Scientist: The target is a bacterial PemK/MazF family toxin from a type II toxin-antitoxin system: MNPKPGEVWLVDLGLAAKMRPVVIISRYDPNPPRALVIYVPVTTQYRGSAYEVVLPKFPFLQEGSVANVQGLGSIPSVRLERKLGELSDEVMFNIKQALVFALDLEVDIQQDGSPDADA

The starting minibinder is: DAIRIKVYKMEKEKADEIMEIIEKLLPNAKVTVQDAHNPPSGEKYRIVSLFDPEDNVLVSAMSSSRSDKAKIFLFYKRETPIVEKLKEVLQ

The predicted pose of the binder on its target:
């Protein structure tokens, strides 16, 4: 199973048999070197921090849901139980901004093919 | 497709000027203002975002109560004429 970024899945995190929604943030890779996915959990506990992205209303999520990038993690892909839906690009942009903040990144990503860009 | 990110660091006052220019370039953009905080430190953040759904681009200015600098983020998936123009304004 190779999910795409922006998909929301119900996953087994191995805690008290509780299934939880997560947002997939790892890149799509049809042949990953390890069977892991990187995710951000969805919760209804909003604290008003810069780590949290308030989600719009979706039929597959509880009202008042937030993506909490402070809970960033990885899990074996076998623990993905069911795809619930997909987030819009707007929401994913906001999640990416929260990740840049949370990871203390100062990023100027160049997506050309130049191998000597840092010389 | 991959989300592309450009980050531009500048003084808060300059960021405000640039965001006013960009708002005029994106007249149909959805504008949001978010205030956030870090309770242990008391630091406060403000995020002003312009999302243009037609070109699928986000321009977002983030500032902190503890810095005179701000960051403007440009998020997009495709190189379009409006994205190129935004990069020119931000340089």
């Amino acid at each position: 199973m190779n999910p795409k970024p922006g998909e929301v899945w119900l996953v087994d995190l191995g805690l008290a048999a509780k299934m939880r929604p997560v947002v997939i943030i790892s890149r799509y890779d049809p042949n990953p070197p390890r069977a892991l996915v990187i995710y951000v959990p969805v919760t209804t506990q909003y604290r008003g921090s810069a780590y949290e992205v308030v989600l719009p209303k979706f039929p597959f999520l509880q009202e008042g849901s937030v993506a909490n990038v402070q809970g960033l993690g990885s899990i074996p892909s076998v623990r993905l139980e069911r795809k619930l839906g997909e987030l819009s690009d707007e929401v994913m942009f906001n999640i990416k901004q929260a990740l840049v903040f949370a990871l203390d990144l100062e990023v100027d990503i160049q997506q050309d093919g130049s191998p000597d860009a840092d010389a | 497709d991959a989300i592309r990110i450009k980050v531009y660091k500048m003084e808060k006052e300059k960021a405000d000027e640039i965001m006013e220019i960009i708002e005029k370039l994106l007249p149909n953009a959805k504008v949001t203002v978010q205030d956030a905080h870090n309770p242990p430190s008391g630091e406060k953040y403000r995020i002003v975002s312009l999302f243009d759904p037609e070109d699928n681009v986000l321009v977002s200015a983030m500032s902190s109560s503890r810095s005179d600098k701000a960051k403007i983020f440009l998020f997009y998936k495709r190189e379009t004429p409006i994205v190129e123009k935004l990069k020119e304004v931000l340089q």

Every structure and binding outcome here is a computational prediction rather than a measurement.

The first round is V7P, in the binder's first strand, where valine rests against the target's V107. Can you tell me whether it improves affinity?

Colleague: No, predicted affinity drops sharply, so the starting design remains the baseline. The mutant cannot be placed reliably on the target. Proline lacks a backbone NH and restricts backbone angles, so it may disrupt the strand.

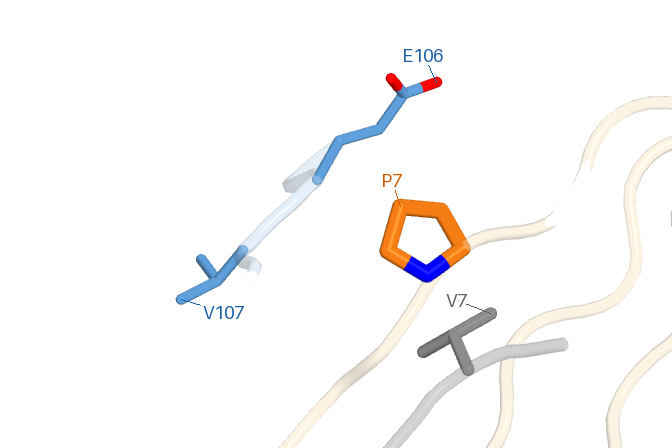
V7P near target E106 and V107, with the old side chain gray, the new one orange and target residues blue. The close-ups each come from a single predicted structure, whose polar contacts are dashed; the text goes by what most predictions agree on, which may be fewer bonds.

Scientist: The binder's L58, in strand four, touches target F93. Is L58M likely to make the binder stickier?

Colleague: Yes, it is predicted to be stickier, and L58M joins the baseline. Methionine keeps the contact and also reaches E90 and N94 on the target helix. Its longer, flexible side chain probably follows that surface better than branched leucine.

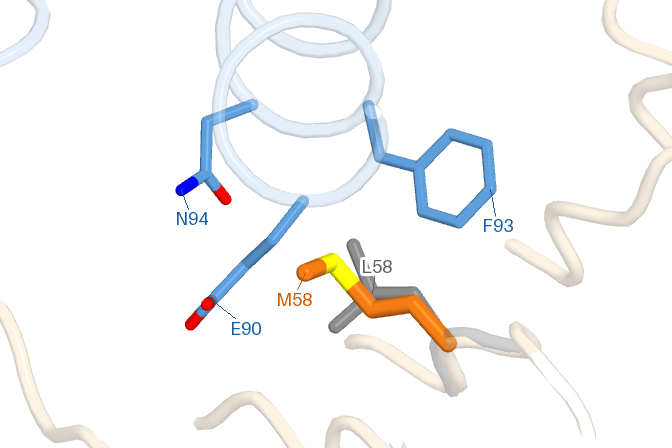
L58M with target E90, F93 and N94.

Scientist: In binder strand five, F73 lies against target Q97 and V100. Should I expect F73Y to boost binding?

Colleague: No, expect no change, so F73 stays. Tyrosine meets the same residues, and its hydroxyl appears to add nothing useful.

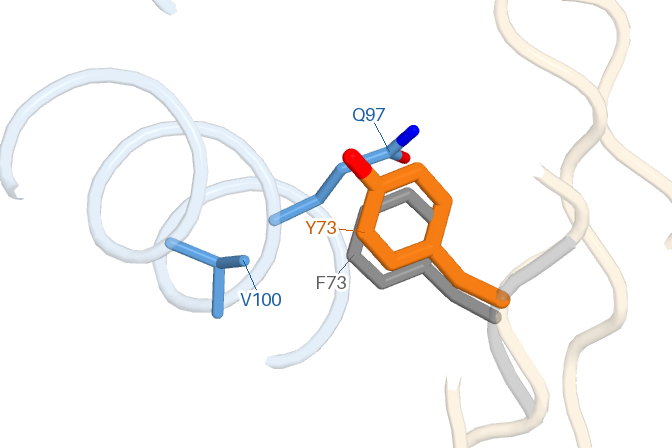
F73Y with target Q97 and V100.

Scientist: The binder's Y45, in strand three, contacts target A50 and F101. Does Y45F improve affinity?

Colleague: No, predicted affinity is steady, and Y45 stays. Phenylalanine preserves both contacts, suggesting that the ring does the work on this nonpolar patch and the hydroxyl is dispensable.

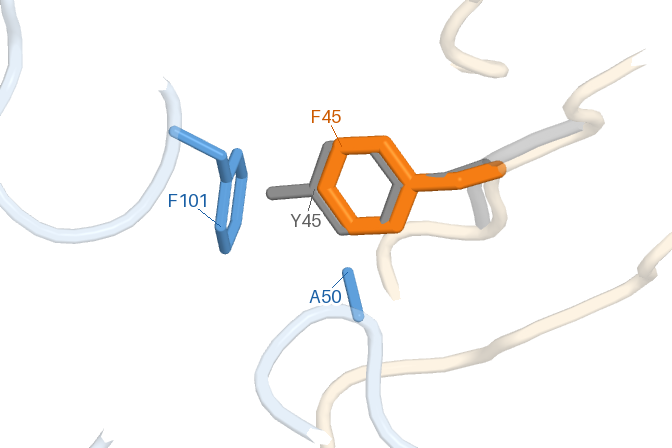
Y45F with target A50 and F101.

Scientist: Back at binder F73, which touches target Q97 and V100, would F73W make the binder stickier?

Colleague: No, it is predicted to be far less sticky, so the baseline stands. Tryptophan still touches both, but the binder's S60 loses its hydrogen bond to target Q97. The larger ring may crowd this part of the interface.

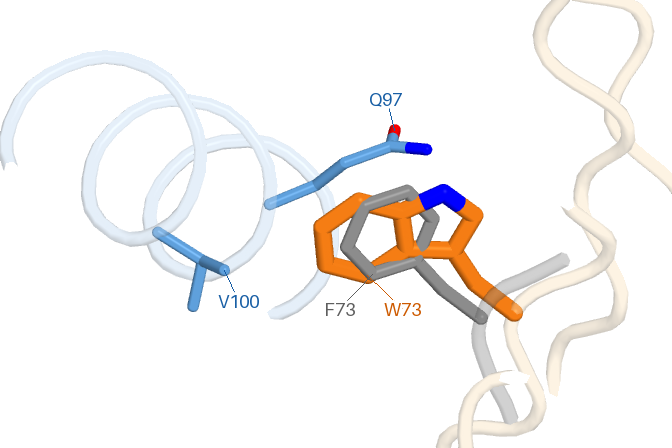
F73W with target Q97 and V100.

Scientist: H37, in binder strand two, rests on target G48, and their backbones share a hydrogen bond. Should I expect a boost from H37E?

Colleague: No, expect similar binding, and H37 stays. Glutamate keeps the backbone bond but loses the packing, while binder N38 gains a hydrogen bond to the backbone of target A50. These changes may offset each other.

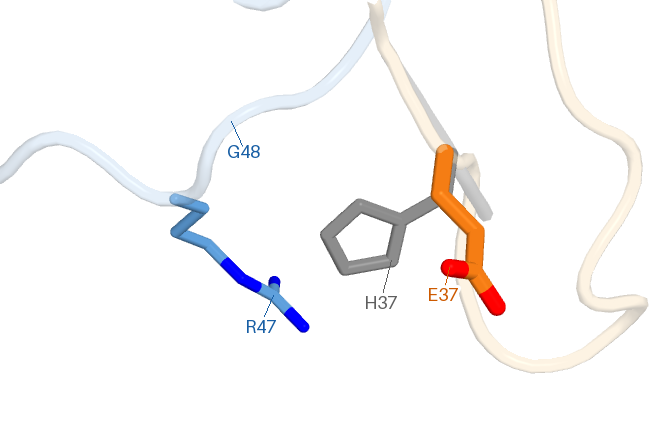
H37E with target R47 and G48.

Scientist: The binder's Y8, in strand one, leans on target I109. Does affinity improve with Y8K?

Colleague: No, computed affinity holds level, so Y8 stays. Lysine finds no lasting partner on the target, which suggests the original contact contributes little.

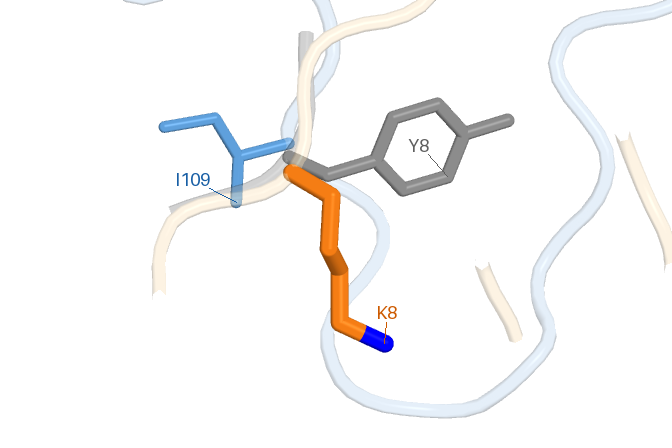
Y8K with target I109.

Scientist: A36, in binder strand two, sits against S49 and A50 in a target loop. Is A36L likely to be stickier?

Colleague: No, modelled binding is about the same, and alanine stays. Leucine keeps those contacts and adds target G48, but more contact with this loop apparently brings no net benefit.

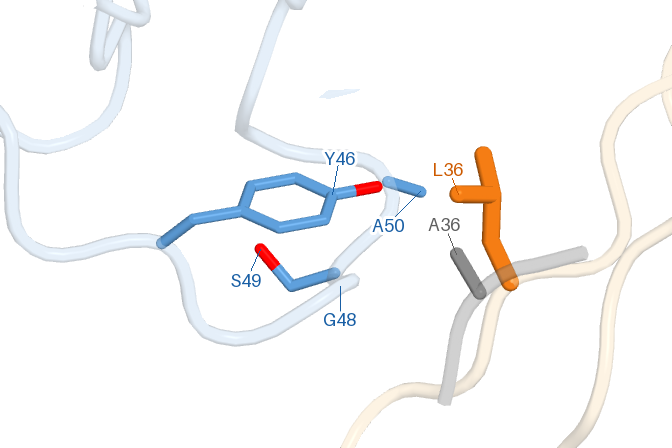
A36L with target Y46, G48, S49 and A50.

Scientist: The binder's Y76, in strand five, only grazes target F93. Should Y76F boost binding?

Colleague: No, expect no change, and the baseline stands. Phenylalanine makes the same glancing contact, so the hydroxyl probably matters little to the interface.

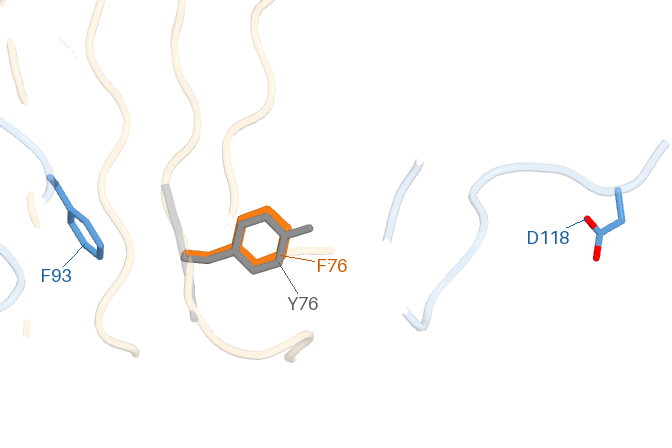
Y76F with target F93 and D118.

Scientist: K9, in binder strand one, forms a salt bridge with target E106. Can you tell me whether K9D improves affinity?

Colleague: No, predicted affinity is steady, and K9 stays. Aspartate has no persistent target contact. Since even reversing the charge is tolerated, that salt bridge seems to be worth little.

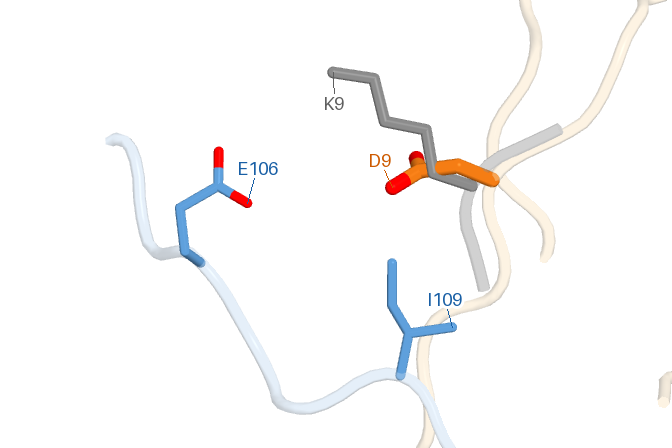
K9D with target E106 and I109.

Scientist: This round puts K9N in place of that same lysine, paired with target E106. Is the binder likely to be stickier?

Colleague: No, predicted binding is essentially unchanged, so lysine stays again. Asparagine forms a hydrogen bond to target E106. A salt bridge, a hydrogen bond and no contact all fare alike, suggesting a permissive position.

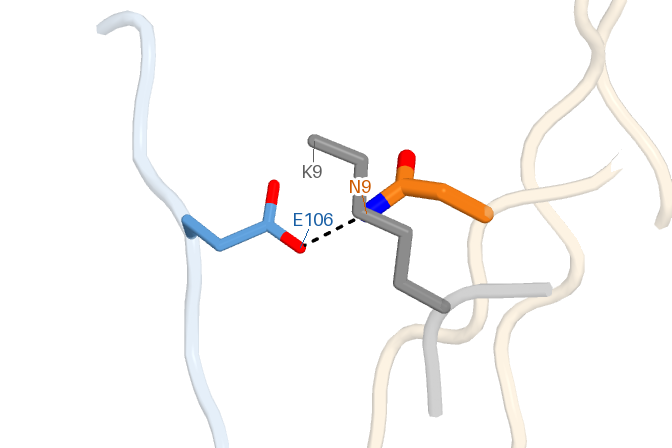
K9N with target E106.

Scientist: Returning to binder A36, against target S49 and A50, should I expect A36Y to boost binding?

Colleague: No, expect a decline, so alanine stays. Tyrosine touches target G48, S49 and A50, just as leucine does. Elsewhere, binder I47 gains contact with target Q97, while binder Y45 loses target A50. Since leucine is tolerated, the bulkier, rigid ring may be disturbing the neighboring packing.

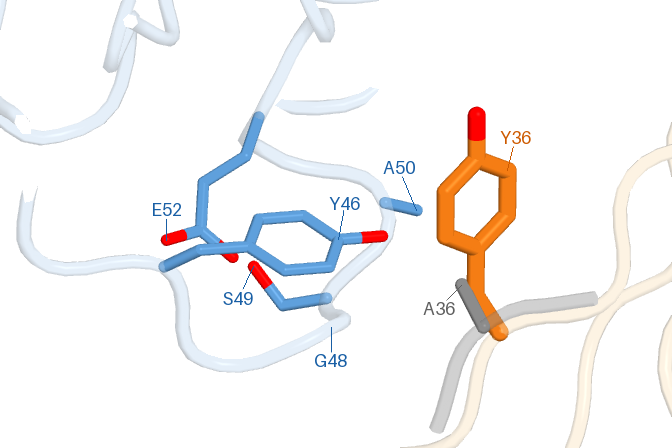
A36Y with target Y46, G48, S49, A50 and E52.

Scientist: Q91, at the binder's C-terminus, has no lasting contact with the target. Does Q91M improve affinity?

Colleague: No, computed affinity is steady, and Q91 stays. Methionine does not settle on the target either, so its nonpolar side chain presumably has nothing to contribute there.

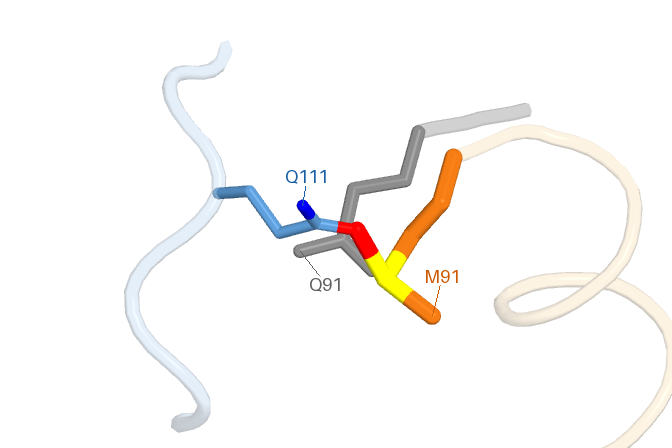
Q91M with target Q111.

Scientist: F75, in binder strand five, presses against F93, K96 and Q97 on the target helix. Is F75M likely to make the binder stickier?

Colleague: Yes, it is predicted to be stickier, and F75M joins L58M in the baseline. Methionine retains target F93 and Q97 and gives up K96, which binder I5 now touches. A slimmer, flexible side chain may let the sheet settle more comfortably against the helix.

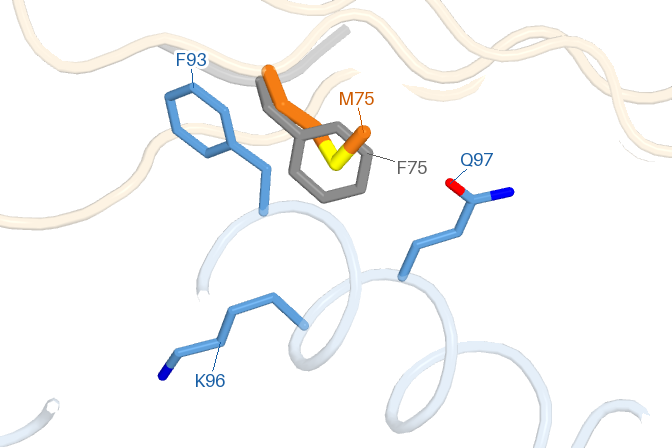
F75M with target F93, K96 and Q97.

Scientist: On this new baseline, binder F73 still meets target Q97 and V100. Should I expect a boost from F73Y now?

Colleague: No, expect similar binding again, so F73 stays. Tyrosine keeps both contacts, although the hydrogen bond from binder S60 to target Q97 disappears. Losing that bond is therefore unlikely, by itself, to explain the large predicted drop with tryptophan.

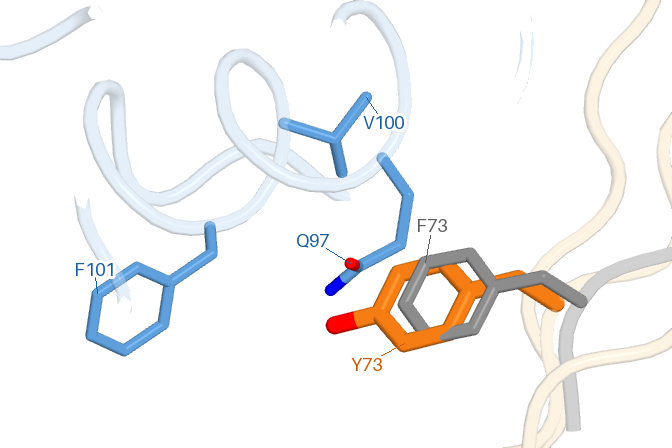
F73Y with target Q97, V100 and F101.

Scientist: E84, in the binder's second helix, makes no stable target contact. Does E84K improve affinity?

Colleague: No, predicted affinity holds steady, and E84 stays. Lysine also finds no target partner, so the charge reversal is probably too remote to matter.

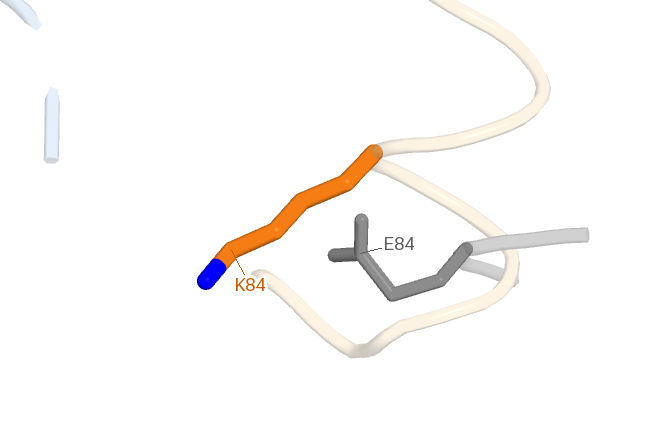
E84K, with no target residue close enough to be drawn.

Scientist: The binder's E11, in strand one, also lacks a consistent target partner. Would E11S make it stickier?

Colleague: No, modelled binding is about the same, and the mutation is not kept. Serine likewise forms no lasting contact, suggesting that this position lies outside the working interface.

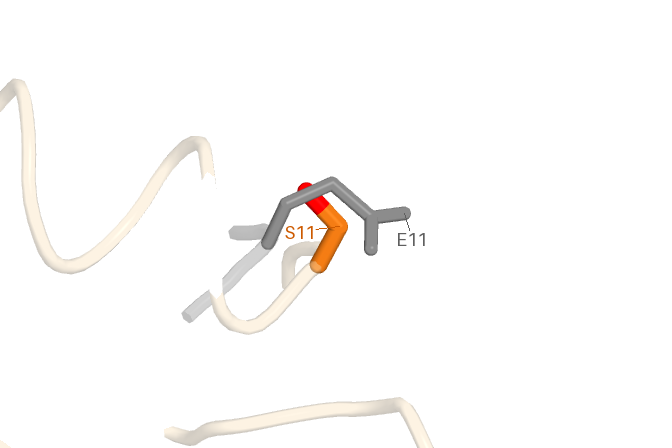
E11S, with no target residue near enough to be shown.

Scientist: Which design comes out best overall?

Colleague: The one carrying L58M and F75M. It is predicted to bind far better than the starting design, with a confidently modelled interface.

Its sequence is: DAIRIKVYKMEKEKADEIMEIIEKLLPNAKVTVQDAHNPPSGEKYRIVSLFDPEDNVMVSAMSSSRSDKAKIFLMYKRETPIVEKLKEVLQ

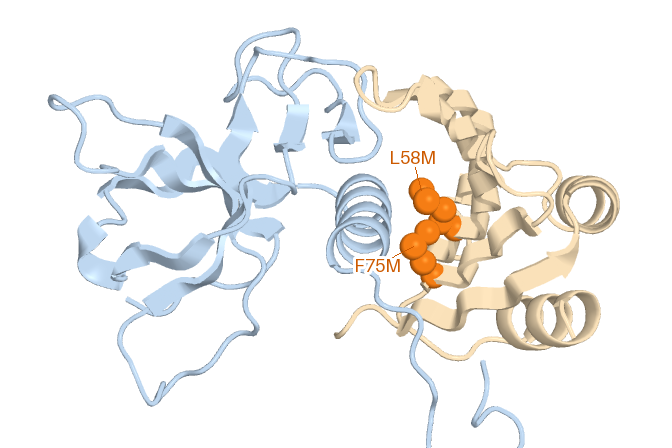
The whole final complex, with the target pale blue, the binder pale orange and the side chains changed by L58M and F75M as orange spheres.

Scientist: So what does this target want from a binder?

Colleague: The predictions favor a sheet of nonpolar side chains fitted to the target helix around F93, Q97, V100 and F101. Flexible methionine is preferred over leucine at binder position 58 and over phenylalanine at 75, both beside target F93. Binder positions 45 and 73 accept either phenylalanine or tyrosine. The binder's I3, I5, F51 and M62 complete the packing, though no mutation tests them.

Polar contacts accompany that core. Binder K30 and K77 form salt bridges with target E90 and D89, respectively, while binder N56 and S60 hydrogen-bond to target D89 and Q97. These binder positions are also unvaried. At the target loop from G48 to A50, alanine or leucine suits binder position 36, and position 37 supplies a backbone hydrogen bond with either histidine or glutamate.

The predictions argue against proline at binder position 7, tryptophan at 73 and tyrosine at 36, and show little to gain from the peripheral mutations tried. They favor a closer fit around target F93 over added bulk.